The surface this nanobody covers on its target, bacterial 6-carboxy-5,6,7,8-tetrahydropterin synthase, runs from a helix across a tyrosine-bearing loop to a neighbouring strand.

Target sequence: MSTRIFRLTVDDHIMIAHSLQSPFFGPAQGLHGATLSIHATFERAGLDEHGVVMDIGEATGLLDQALAPLRYANLDERPEFEGTYSTTEKVIEHIAETLTSQLPEGHGLRALEVEAEEHPRARAEVRVELV

Starting nanobody: DVQLVESGGGLVQPGGSLRLSCAASGDLSSFVFVGWYRQAPGKQRELVATITDDGRTYYADSVKGRFTISRDNAKNTVYLQMNSLRPEDTAVYYCNAVRLIGEYGFDFYWGQGTLVTVSS

The predicted pose of the binder on its target:
């Protein structure tokens, strides 16, 4: 019997403001707002003793707390992004780092993924290997 | 068209308490988000606590369990109750509020700040 990989995805969204101050980014060089649809995926080989990847309420709560400091923030004023461009990729990298740091000991997960959609036709994703 | 005025700062001994107020000149219920930030000398401004219009709150790890944010829409005021104050809480505290403009725009409003000094 092959090993099964199970994934649990919870979603939320944030609104941010930022500017990407390089000629590379064209119009995005000016301060503008963006709504990011965020999906956090928790991945486990097999299931735990309750037959789940993790409790959905816990997963939803972790995502809410990771997003809370970014809600309605002007990222140009945030130290987490100082010295870099606050691109969608950098934002989801930060979210993934926060989620990883908040995981309980013994979580049993093998990976964590964060995906953001700023526009319906494009998505960015980061994967963190936990084992 | 909206002004935010912080008050309640001052000098307090370690372990003491202060309550900061952020009074809005307009209708506070029109803001989707209100937050408290602080900036210590020589340091970057950091987020302390936030509250959304639907009541979701956030606290920085350094203040969790000691600070409580609340909003009173009837008084157009947001409060930051600060207990068990430590010298590292010394900073200028700023109130920030956000109003949505259309689908993708925001207006950001900032107060002038109120100084909190925690010293023996």

Numbering is sequential along each chain. At the outset, the binder's CDR1 and CDR3 loops gather around target Y72, while CDR2 lies against the helix carrying target D64, A68 and P69. Every structure and effect described here is a model's prediction, untested by experiment. Each mutant is made from, and compared with, the best design so far, called the working design.

Binder V32, in CDR1, rests against target Y72. What happens when V32L lengthens it by one carbon?

Prediction: A large loss. The model can no longer place the binder with confidence. Leucine is also hydrophobic, so the likely difficulty is size or shape.

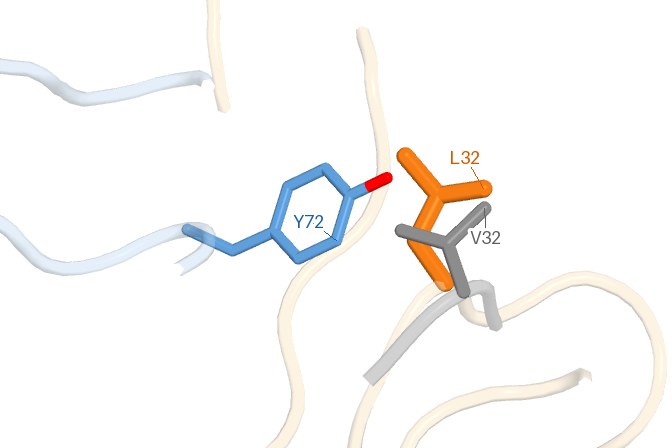
V32L beside target Y72, with the old side chain gray, the new one orange and target residues blue. Throughout, dashed lines are the polar contacts of just the one model drawn; the text counts only contacts that most of the models share.

Besides the contact of V32 with target Y72, binder Y58 covers target A68 and P69, and binder F106 meets target M15, I16, A17 and Y72. How do V32Q, Y58I and F106N fare together?

Prediction: They are predicted to destabilize the complex greatly, leaving no reliable binding arrangement. Removing two rings and adding two amides probably costs nonpolar packing, but no single replacement can be blamed.

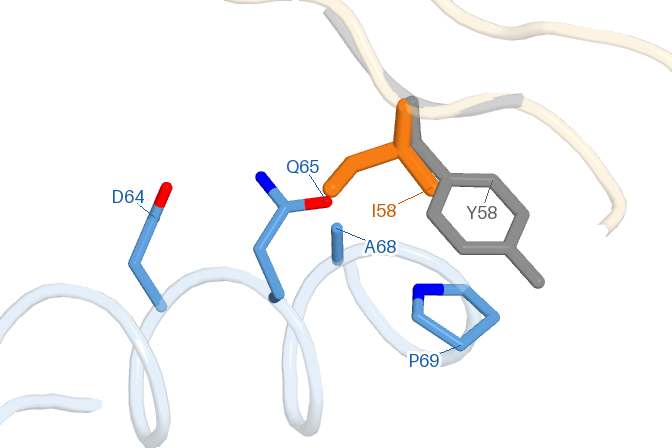
Y58I, laid onto the earlier design's pose, with target D64, Q65, A68 and P69.

Binder R56 forms salt bridges with target D12 and D64, yet also lies against the like-charged target R71. What does the neutral replacement R56M do?

Prediction: The loss is large, and the binder's position becomes uncertain. Methionine removes both attraction and repulsion, and the attraction to the acidic residues seems to matter more.

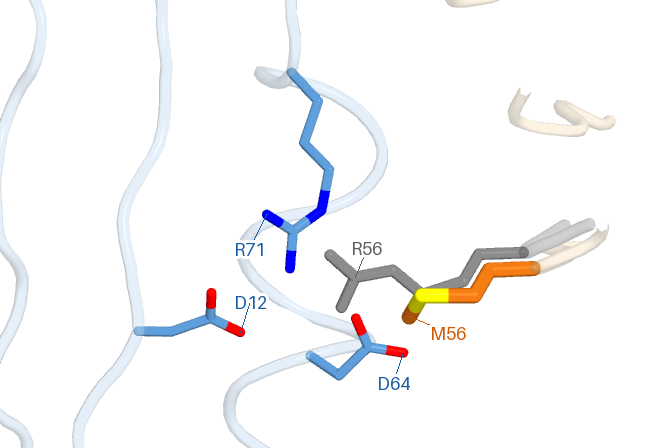
R56M with target D12, D64 and R71.

Back at binder V32, against target Y72, what follows from introducing a negative charge with V32E?

Prediction: A large loss, with no dependable pose. A carboxylate is costly to shield from water. Since leucine also fares poorly, the site seems to suit a side chain that is both compact and nonpolar.

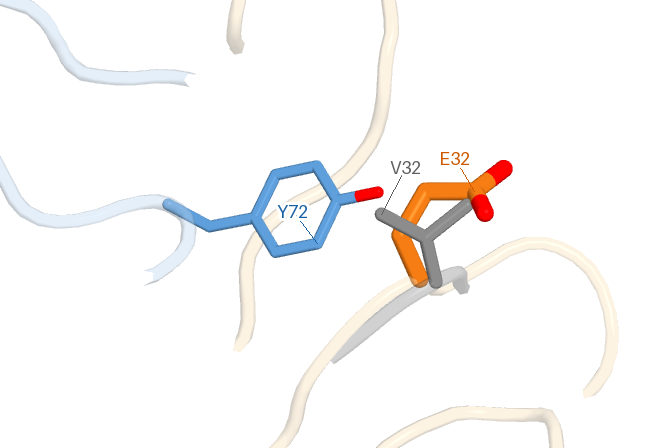
V32E beside target Y72.

Binder V98, in CDR3, also touches target Y72. What if V98Y offers that tyrosine a second ring?

Prediction: This mutant is predicted to destabilize the complex severely, and its contacts cannot be read with confidence. Aromatic rings can stack, but there is probably too little room here.

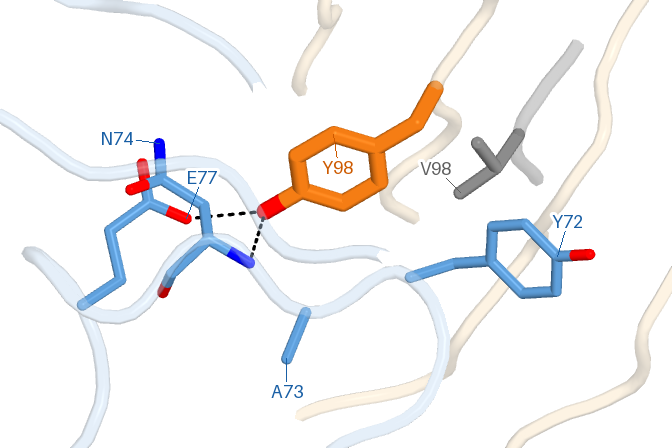
V98Y with target Y72, A73, N74 and E77.

The ring of binder F106 spans target M15, I16, A17 and Y72. How does the complex respond to F106D?

Prediction: With a large loss and no settled placement of the binder. Short, charged aspartate is presumably a poor cover for this mostly nonpolar patch. The starting nanobody remains the working design.

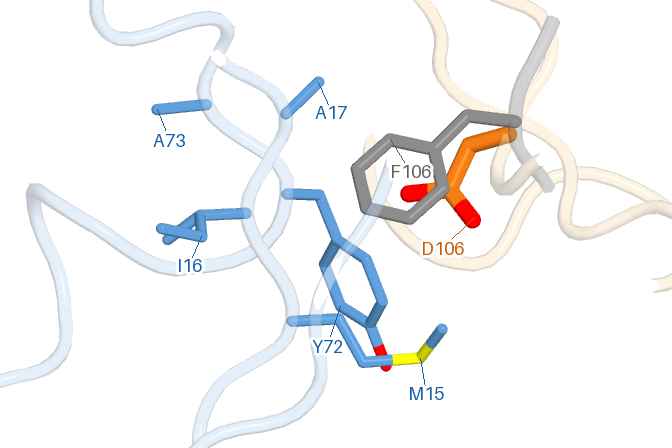
F106D, laid onto the earlier design's pose, with target M15, I16, A17, Y72 and A73.

Binder F33, in CDR1, leans on target R71 and Y72. What comes of trading its ring for a branched chain in F33L?

Prediction: A gain, and L33 enters the working design. It keeps the contact with target Y72 and gives up the one with R71. The contacts alone do not explain the benefit, though leucine may fit more easily beside the tyrosine.

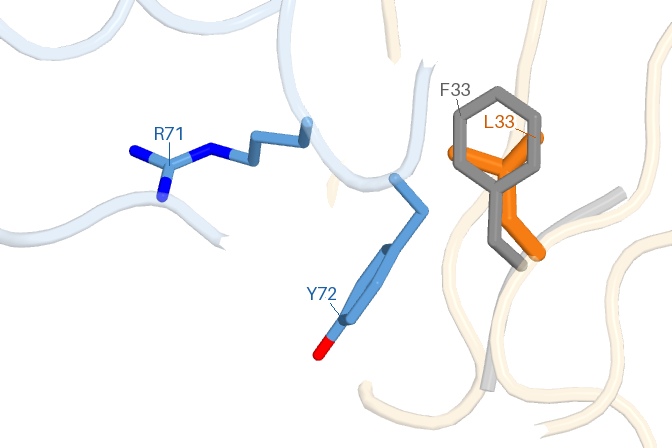
F33L with target R71 and Y72.

Binder T52, in CDR2, only grazes target Y72. What is the effect of T52L?

Prediction: The replacement is predicted to stabilize the complex and is carried forward. L52 now packs against target Y72, while binder R56 loses its salt bridge to target D12 and its packing against R71. The added nonpolar contact apparently outweighs those changes.

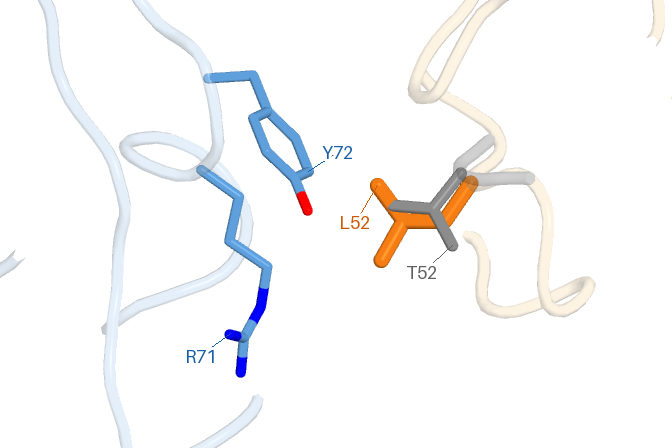
T52L with target R71 and Y72.

Binder S30 has no lasting contact with the target, binder Y58 covers target A68 and P69, and binder Y104 makes a backbone-to-backbone hydrogen bond with target G33. What do S30R, Y58W and Y104D do in combination?

Prediction: They bring a gain, and all three join the working design. R30 still has no steady partner, W58 covers the same helix residues, and D104 keeps the backbone bond. The broader tryptophan ring may cover the helix better, but its share cannot be separated from the others.

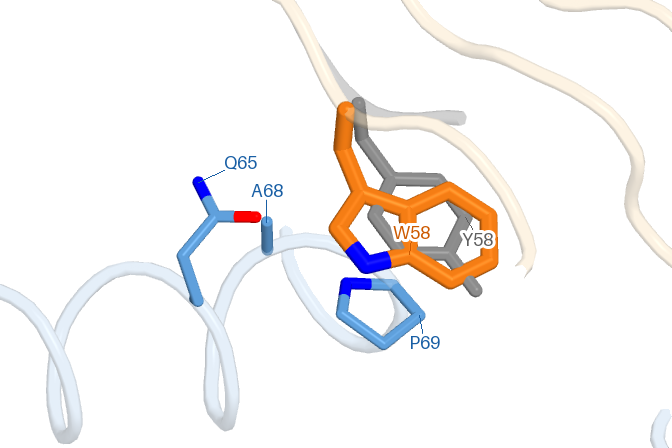
Y58W with target Q65, A68 and P69.

Binder V34 makes no consistent contact with the target. Does V34L matter?

Prediction: Essentially no change, so V34 stays. L34 likewise has no regular partner. Elsewhere, binder L52 reaches target R71 and the backbone of binder T57 hydrogen-bonds to target Q65, a reminder that extra contacts need not bring a predicted gain.

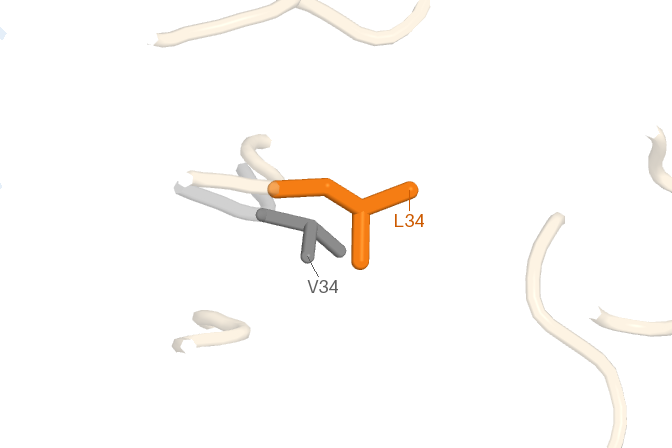
V34L, with no target residue close enough to be drawn.

In the working design, binder F106 touches target M15, I16, A17, G33 and Y72. What happens with the long, positively charged side chain of F106R?

Prediction: A large loss, and the model finds no convincing way to seat the binder. With both aspartate and arginine disfavored, the patch probably resists burying a charge of either sign.

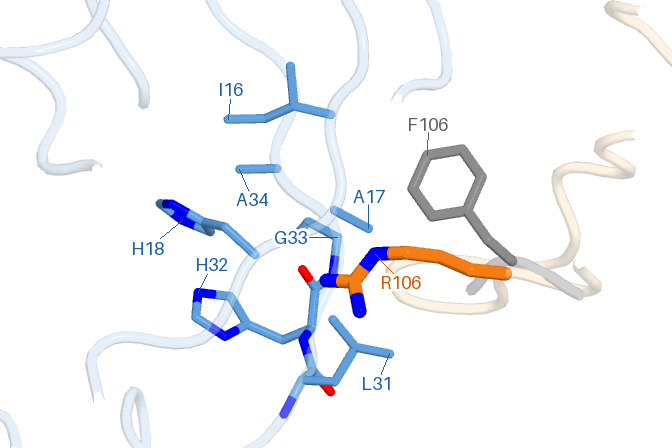
F106R, laid onto the earlier design's pose, with target I16, A17, H18, L31, H32, G33 and A34.

Binder L100 sits against target M15 and Y72, and binder F108 against target A17, A73 and N74. Where do L100D and F108L together leave the design?

Prediction: About where it stands, and neither is kept. D100 touches target Y72 and hydrogen-bonds to it, while L108 merely brushes that ring. Binder L52 shifts from target Y72 to R71, and binder T57 and W58 pick up target Q65. The new contacts may offset the lost packing.

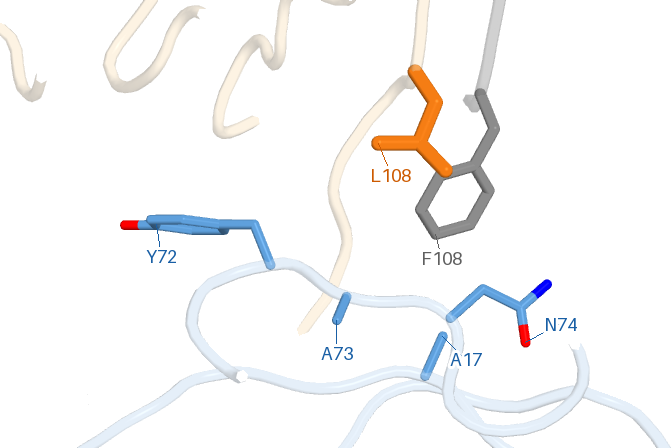
F108L with target A17, Y72, A73 and N74.

Binder F106 lies over target M15, I16, A17, G33 and Y72, with binder F108 alongside on target A17, A73 and N74. What results from pairing F106M with F108W?

Prediction: The pair is predicted to stabilize the complex, and both replacements are adopted. M106 keeps the old partners except target G33. W108 rests on target A17 and N74 and hydrogen-bonds to the backbone of Y72. Binder L52 gains target R71, and binder T57 and W58 gain target Q65, although those contacts also appear in the preceding, neutral mutant. Methionine plausibly preserves the nonpolar cover while tryptophan adds a hydrogen-bond donor, but neither is tested alone.

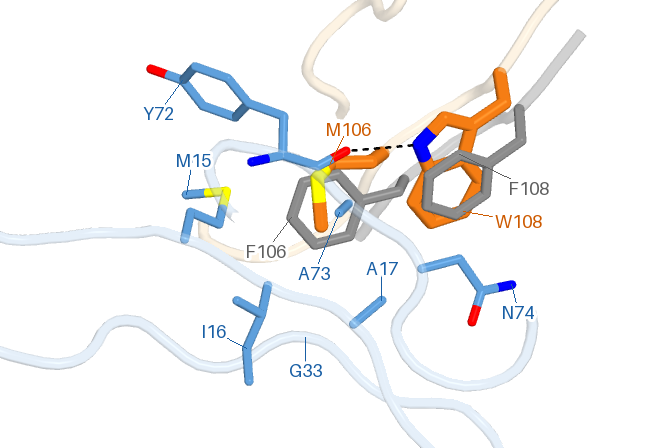
F106M and F108W with target M15, I16, A17, G33, Y72, A73 and N74.

Binder D104 now touches target G33 and hydrogen-bonds to target T35. What does removing its charge with D104N do?

Prediction: No appreciable change, and D104 remains. N104 keeps both interactions and also touches target A34. The two side chains are similar in shape and can both accept hydrogen bonds, so the charge seems to matter little.

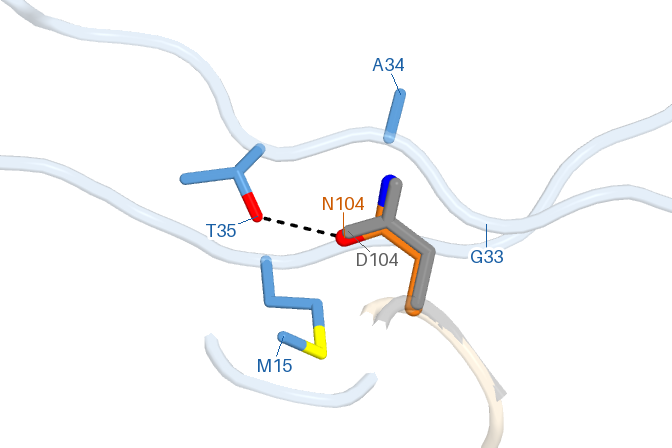
D104N with target M15, G33, A34 and T35.

Binder W58 lies along target Q65, A68 and P69. How does the small, polar replacement W58T fare?

Prediction: It gives a large loss, so W58 stays. T58 reaches only target A68. Binder L47 also loses target P69, and binder T57 loses its backbone bond to target Q65. The broad ring probably helps seat this whole side of the nanobody on the helix.

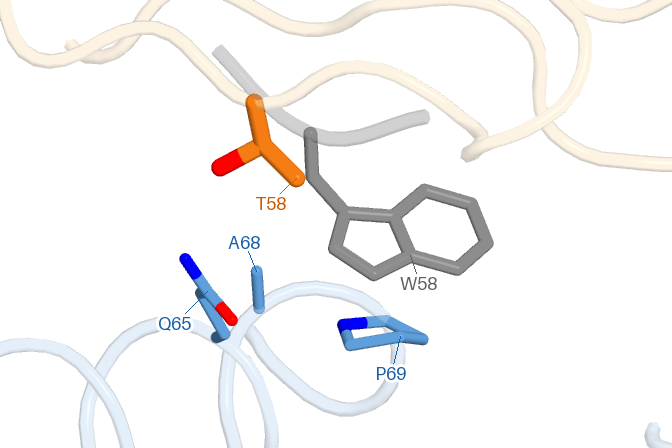
W58T with target Q65, A68 and P69.

The best design overall carries S30R, F33L, T52L, Y58W, Y104D, F106M and F108W, a large predicted gain over the start.

Final nanobody: DVQLVESGGGLVQPGGSLRLSCAASGDLSRFVLVGWYRQAPGKQRELVATILDDGRTWYADSVKGRFTISRDNAKNTVYLQMNSLRPEDTAVYYCNAVRLIGEDGMDWYWGQGTLVTVSS

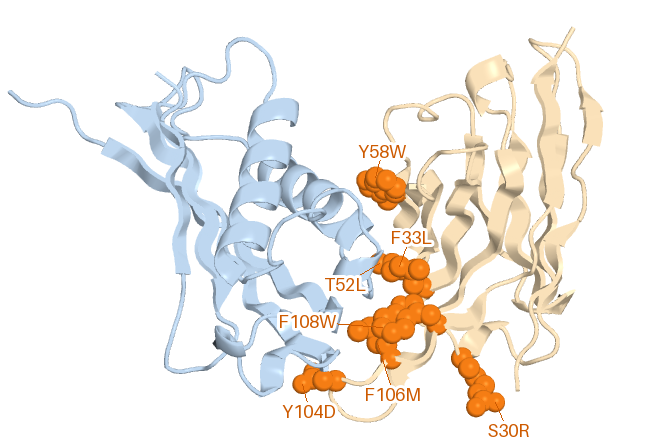
The whole final complex, with the target pale blue, the binder pale orange and the side chains that differ from the start as orange spheres.

What, then, does this target want from a binder? The predictions favor aliphatic side chains around target Y72: compact valines at binder positions 32 and 98, and leucines at 33 and 52. Over the target helix they favor a broad aromatic ring at binder position 58, along with binder R56 paired with target D64. Against target M15, I16 and A17 they favor a sizeable nonpolar residue at binder position 106, with the best result coming from methionine there and tryptophan at 108.

Binder positions 34 and 104 appear tolerant of conservative replacements. What the predictions advise against is enlarging binder residues 32 or 98, putting a charge at 32 or 106, removing the charge at 56, or exchanging the ring at 58 for a small side chain.